Side-chain swaps in a minibinder against a Corynebacterium GntR-type protein

An exposed leucine, set among acidic side chains, was the most distinctive residue of the site examined on the HTH gntR-type domain-containing protein from Corynebacterium. The binder was a helical miniprotein of 92 residues.

Target sequence: MLAQNVASEVRRAISRGEFSPGQKLNEVALAERFEVSRNTLREAFAMLTSEGLCERIPNRGVFLATPSADFVTDTYRARAAIEPAALLWGEELDVDRLEELNTEAREAIAQDDDDLLTAVNQAFHHVVLSAMGSKTLGDTMDQLDAFMRLATLPIIQQQPSFNRQFISVNEHIVELLREDKRHEASDYLQEALLEQGRIVNDLIEKINNGYPI

Starting binder: SSSSSSSSSARRERRRRLRRQIFALMRQLKDKNPELRRAARILLMMIYDDDDDDDDEERNNRYERLYRRIQRAVASGDDSDLEDRLFRRFRR

Predicted structure:
């Protein structure tokens, strides 16, 4: 397995919530888990470090980042720049798949499985972005998913069902798309992403200042 | 779309059907068998990680084999072997 593929596997593990912000990565255990040499894993860690997902601390090891509230705002602005464009003019938009994901998101909620809900929501936005036909944007979204998972874990620890409030946004997007209202769907998603960014930023700031949420 | 769109559509429907089956299994297992429910959940998470992967029939075959192993474990009540070898990447 190439170091690039291992880095992708680590990003996906982060996106699934397997790690905490600031957590030390166990190099031996991860090399065994992914069935790669420790040298290949170190190369993958170097890639993740250059992306800002990890930090190597000399003589201490490799640690996952702790994203700041400012970084969260920046991430939502980046998403608000690229995801609405996919709704507006992406040529490969799969509305049937988006509707299926909304049904599965509701099933995850019905089973009280918020980690699964997170995975379904990430798949929704990835399907939206894939309408652009760009591997580069897909890779970018994978990085943003990982950053967002690390950033929001402290919120989820206090409010496990926090993400349930955003599923109605995805449902409304599909409603608009079914009515062939791509401009309206695009504007709606842009507004929703910027509003979600404000909500998450405010909660992270409260947590960082010692206030319960 | 492309000349392969009908076969891609069939593979997508196959994965959709499998996801629905796994959700149903998780409902069945709820509080009765939490370790097997967790195994089913891990499989479902693997499928979502792979959601943008185009047209990999061998991977769909693998997911279905894992699903059948979970079903057999439900029938026998024996889950001792299930998580070690095939779910290593998702252990929690």

That leucine, target L116, lay against binder F23, L44, M45 and Y48. Arginines on binder helix 1 faced target D94, E100, E104 and E107, while helix 2 reached from target D113 and D115 to target R12 and R16. All structures and changes in binding described here were predicted, not measured. Each round was compared with the parent, the best design up to that point.

1. Introducing R37E into helix 2 gave looser predicted binding, and the parent was kept. Binder R37 had donated a hydrogen bond to target Q111, whereas the glutamate found no lasting partner. Binder K30 picked up the backbone of target Q111, apparently without making up the loss. An acid may also have been unwelcome near target D113.

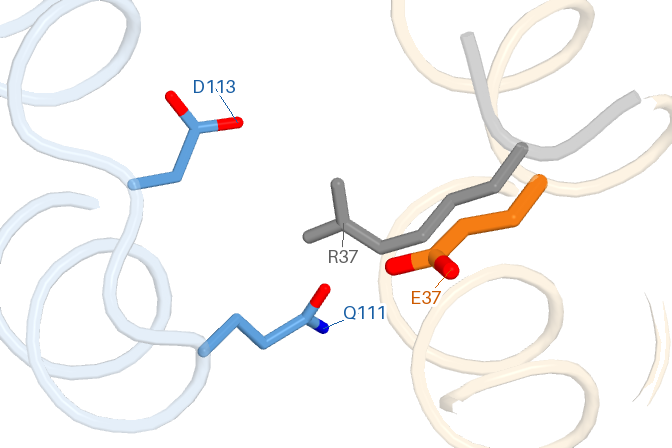
R37E beside target Q111 and D113, with the old side chain in gray, the new one in orange and target residues in blue. Here and below, any dashes link polar atoms that lie close in one sampled model; the text goes by what most predictions agree on, which may be fewer bonds.

2. When introduced into helix 1, L29I improved predicted binding and was carried forward. Neither leucine nor isoleucine made steady contact with the target, and binder R41 actually lost its salt bridge to target D115. The contacts did not explain the gain.

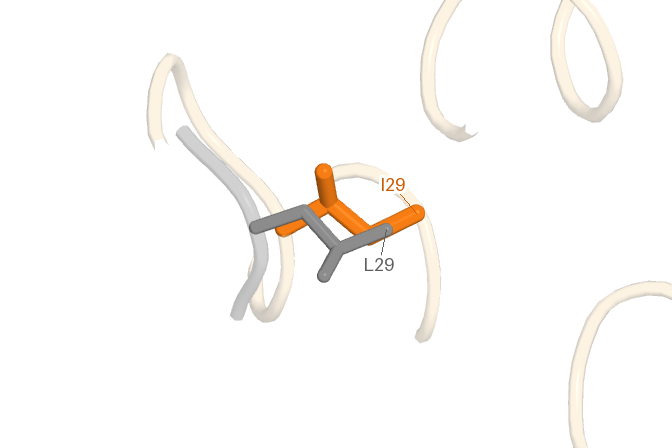
L29I, with no target residue close enough to be drawn.

3. In the model, R12E with R16D, both in helix 1, appeared to compromise binding severely, and the pair was discarded. Binder R12 and R16 had formed salt bridges with target D94 and E100, respectively. The new glutamate paired with target R97 but sat near target D94, and the aspartate lay close to target E104. Reversing these charges probably turned attraction into repulsion along a mostly acidic surface.

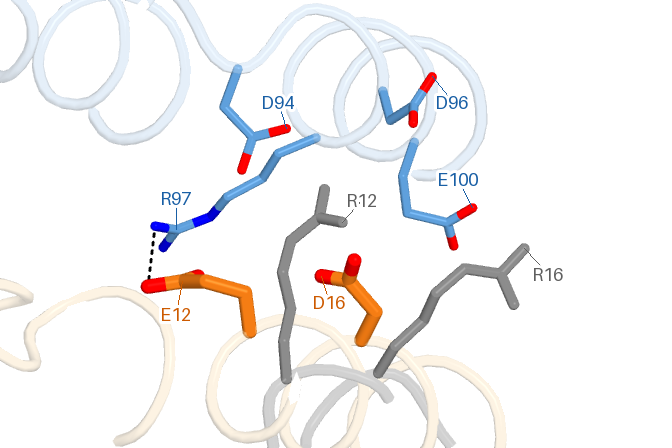
R12E and R16D with target D94, D96, R97 and E100.

4. With M45Q in helix 2, predicted binding held steady, and the parent stood. The methionine had rested against target R16, D115, L116 and A119. Glutamine retained only target R16 and A119, while binder Y48 also reached that alanine. This partly charged environment seemed to accept a polar side chain of similar length.

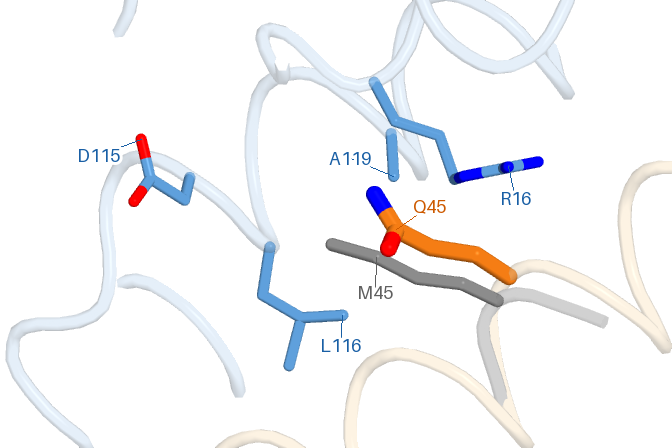
M45Q with target R16, D115, L116 and A119.

5. When placed in helix 2, Y48N greatly impaired predicted binding and was rejected. The tyrosine had covered target L101, V120 and A123 while hydrogen-bonding to target E104. The variant could not be positioned reliably on the target, so its contacts were unknown. Asparagine was presumably too short and polar to replace a ring on that hydrophobic patch.

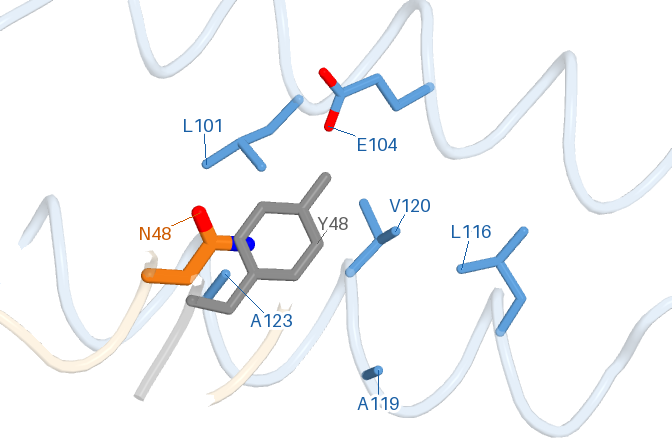
Y48N with target L101, E104, L116, A119, V120 and A123.

6. As computed, R16Q in helix 1 with F90Y in helix 4 appeared to weaken binding, and neither was kept. Glutamine still touched target E100 but lacked the arginine's salt bridge, while either ring at binder position 90 leaned on target R16. Binder M26 also left target L116. The lost charge was a plausible cause, although the swaps were not separated.

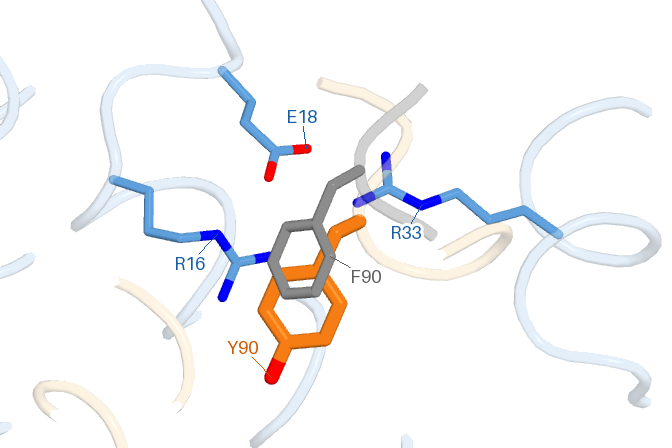
F90Y with target R16, E18 and R33.

7. Introducing M45Q and D49Q together into helix 2 gave tighter predicted binding, and this design became the parent. Binder Q49 exchanged the aspartate's salt bridge to target R16 for a hydrogen bond and close packing, and added a hydrogen bond to the backbone of target R12. Binder Q45 gave up target D115 and L116 but bonded to the backbone of target R16. Nearby, binder M46 met target R16, and binder D50 paired with target R12. Since M45Q alone had been neutral, D49Q seemed to make the difference, by itself or in concert, perhaps because amides can donate hydrogen bonds to backbone carbonyls.

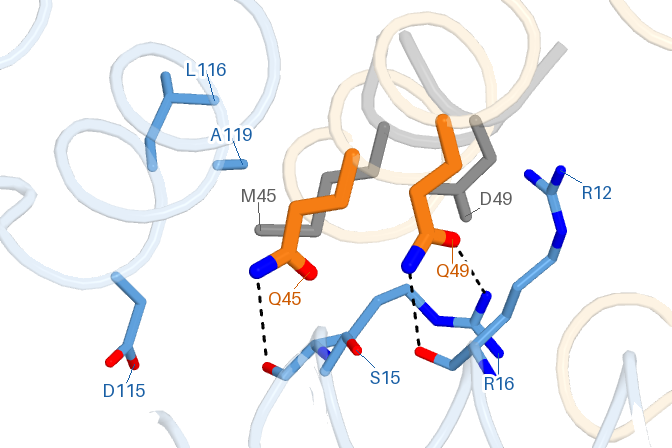
M45Q and D49Q with target R12, S15, R16, D115, L116 and A119.

8. When made together, R12K in helix 1 and R91S in helix 4 had no clear effect on predicted binding and were not retained. Lysine preserved the salt bridge to target D94, whereas serine lost the arginine's contact with target R33, which therefore seemed dispensable.

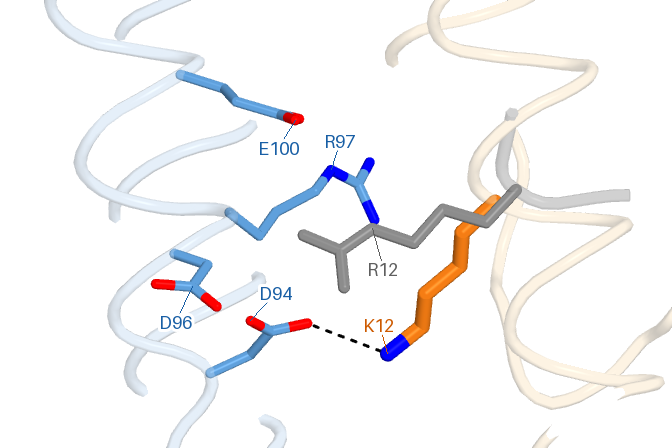
R12K with target D94, D96, R97 and E100.

9. In the calculation, the loop swap D53E appeared neutral, leaving the parent in place. The aspartate had no stable partner, and the longer glutamate approached the like-charged target E92. Binder D50 lost its salt bridge to target R12, at little apparent cost.

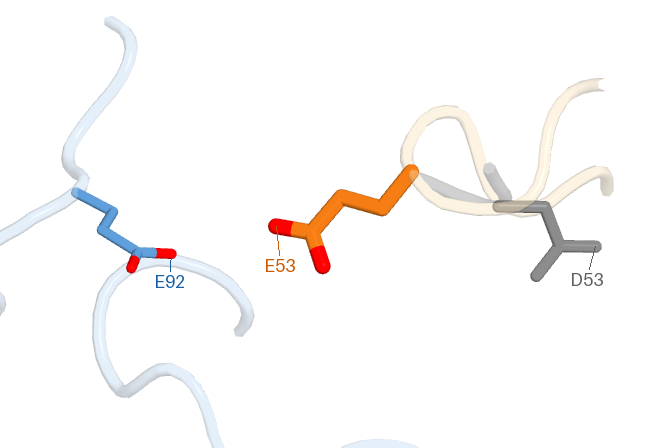
D53E near target E92, with the old binder laid onto the new pose.

10. With R41M in helix 2, predicted binding loosened, and the arginine stayed. It had lain along target D113 and D115 and formed salt bridges with them. Methionine instead touched target D115 and L116, suggesting that nonpolar contact could not replace charge pairing at this acidic edge.

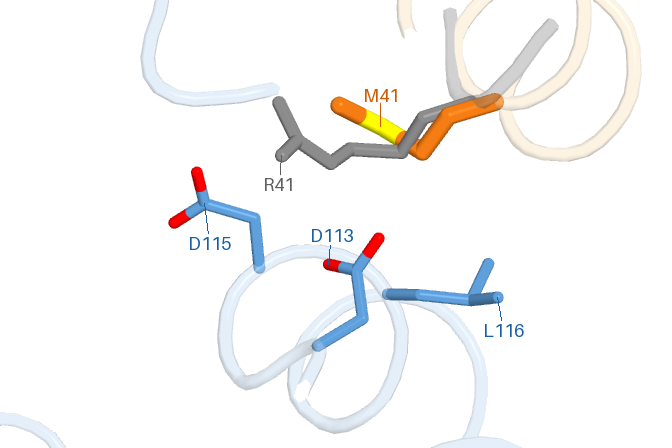
R41M with target D113, D115 and L116.

11. When introduced into the parent, D51E in the loop and R89F in helix 4 left predicted binding much the same and were set aside. Unlike the aspartate, the glutamate reached the target, pairing with its R97 and touching its V127. Binder position 89 had no steady contact before or after. The new salt bridge may have only repaid the cost of ordering a flexible side chain.

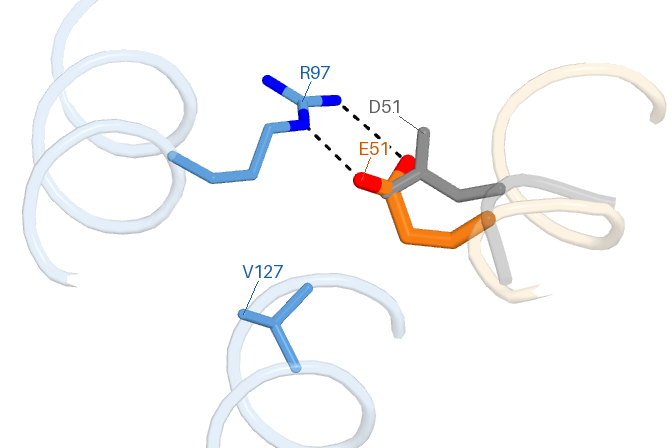
D51E with target R97 and V127.

12. As modelled, R12K with R15A in helix 1 appeared neutral, and the parent remained. Lysine again maintained the salt bridge to target D94, consistent with a need for positive charge more than for arginine itself. Neither arginine nor alanine at binder position 15 engaged the target.

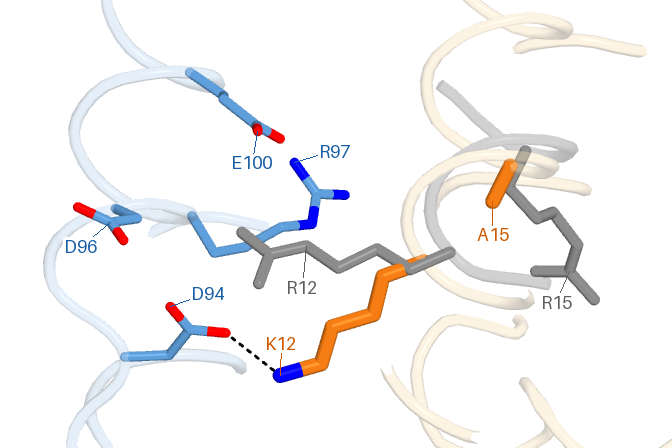
R12K and R15A with target D94, D96, R97 and E100.

13. Introducing R16K into helix 1 gave steady predicted binding, and the swap was not adopted. Lysine kept the arginine's salt bridge to target E100 and also lay against that residue. Alongside the poorer designs carrying aspartate or glutamine here, this suggested that the charge was what counted.

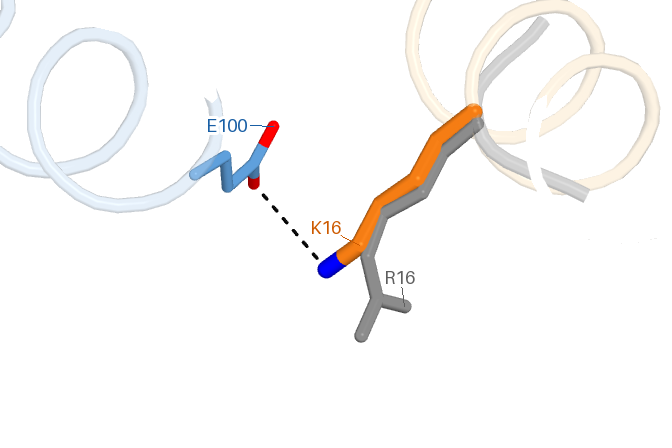
R16K with target E100.

14. When combined in helix 1, R12F and R19A impaired predicted binding and were dropped. Binder R12 had paired with target D94, and binder R19 with target E100 and E104, but neither replacement held a contact. The binder also shifted, its R41 losing the salt bridge to target D113 and its L44 leaving target L116. Binder R20 took over target E100 without rescuing the design. The replaced arginines probably helped hold the binder in register, though their shares were unresolved.

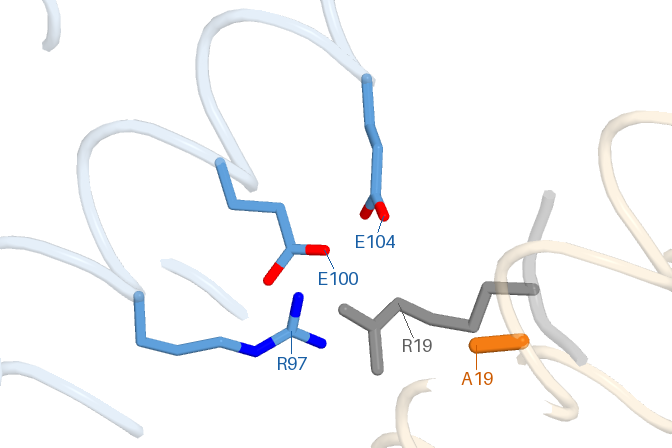
R19A with target R97, E100 and E104.

15. In the prediction, D53E in the loop with R89F in helix 4 appeared neutral, and the parent was unchanged. Neither position touched the target consistently in either form, as might be expected of residues outside the working interface.

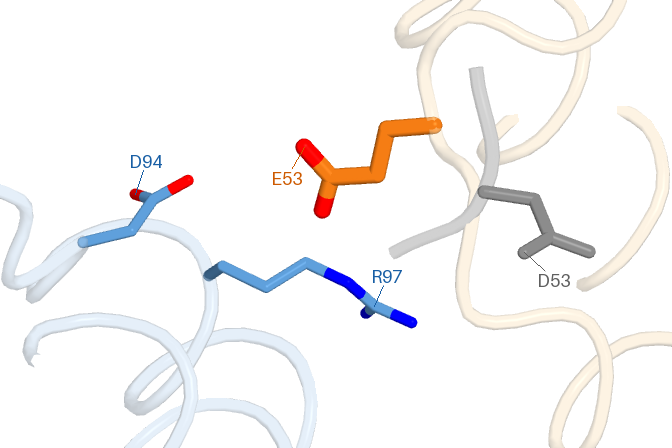
D53E with target D94 and R97, the old binder superimposed on the new pose.

16. With R19K and F23W in helix 1, predicted binding stayed level, and neither was carried forward. Lysine kept the salt bridge to target E104 and lost that to target E100, but also avoided the like charge of target R97. Tryptophan, like phenylalanine, met target E107 and L116. It traded contact with target E104 and a backbone hydrogen bond with target Q111 for packing against target A108 and Q111. Gains and losses may have cancelled.

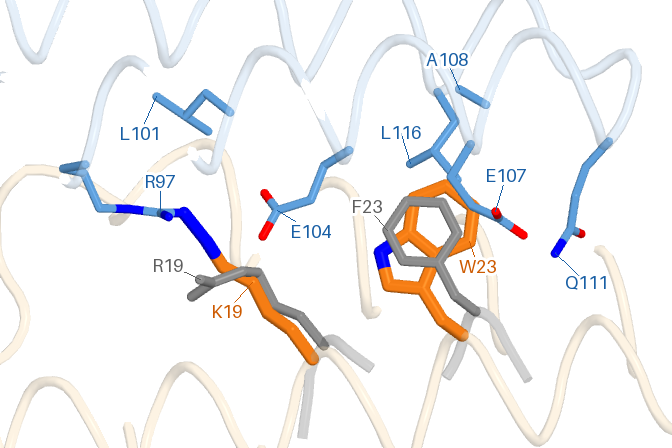
R19K and F23W with target R97, E104, E107, A108, Q111 and L116.

17. When introduced alone into helix 4, R89F had no appreciable effect on predicted binding and was not kept. Neither side chain settled against the target, in agreement with the paired swaps of rounds 11 and 15.

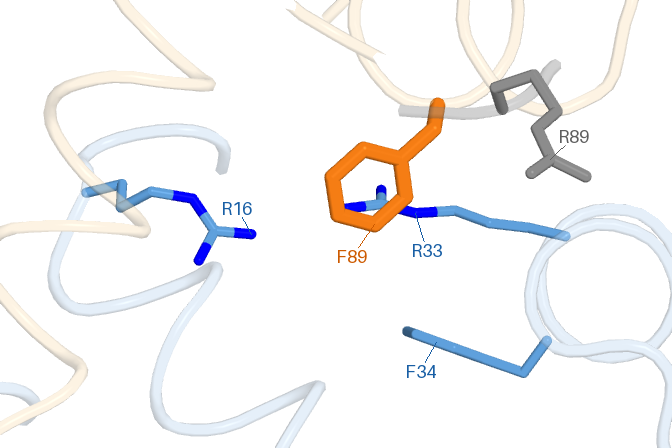
R89F with target R16, R33 and F34, the old binder laid onto the new pose.

18. As computed, R41H in helix 2 with D51E in the loop appeared to compromise binding, and the parent was retained. Histidine offered a hydrogen bond to target D113 in place of the arginine's salt bridges to target D113 and D115. The glutamate, where aspartate had been idle, paired with target R97 and touched target L101, A123 and V127. Because D51E had been tolerated in round 11, the shorter, largely uncharged histidine was the likelier cause.

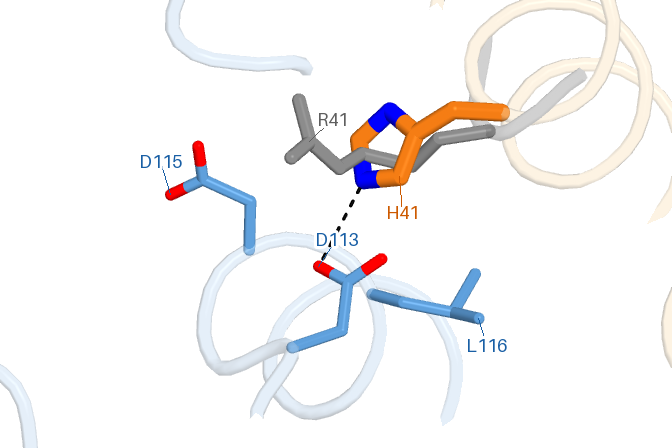
R41H with target D113, D115 and L116.

The best design overall came from round 7. It carried L29I, M45Q and D49Q, had a confidently modelled interface and was predicted to bind better than the start.

Final binder: SSSSSSSSSARRERRRRLRRQIFALMRQIKDKNPELRRAARILLQMIYQDDDDDDDEERNNRYERLYRRIQRAVASGDDSDLEDRLFRRFRR

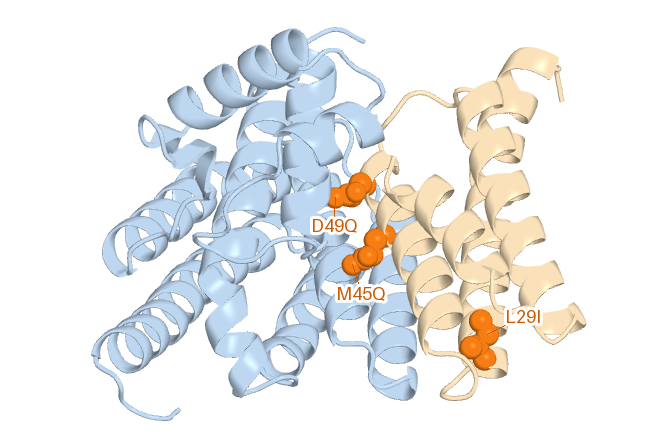
The final complex, with the target in pale blue, the binder in pale orange and side chains that differ from the start as orange spheres.

Taken together, the predictions favored a hydrophobic center bordered by positive charge. Binder Y48 supplied a ring for target L101, L116, V120 and A123 and a hydroxyl for target E104. Binder F23, M26 and L44 completed the cover over target L116, with tryptophan tolerated at position 23 alongside R19K. The acidic border favored long cations at binder positions 12, 16, 19 and 41. Lysine served at 12, 16 and 19, while arginine outperformed methionine and histidine at 41.

Opposite target R12 and R16, the predictions favored glutamines together at binder positions 45 and 49, where they reached the target backbone. They also favored isoleucine at binder position 29, for reasons the contacts left open, and were largely indifferent to the swaps tried at 15, 51, 53, 89 and 91. The changes they disfavored were placing acids at binder position 37 or at 12 and 16 together, removing the cations that faced the target's carboxylates, and replacing binder Y48 with a small polar residue.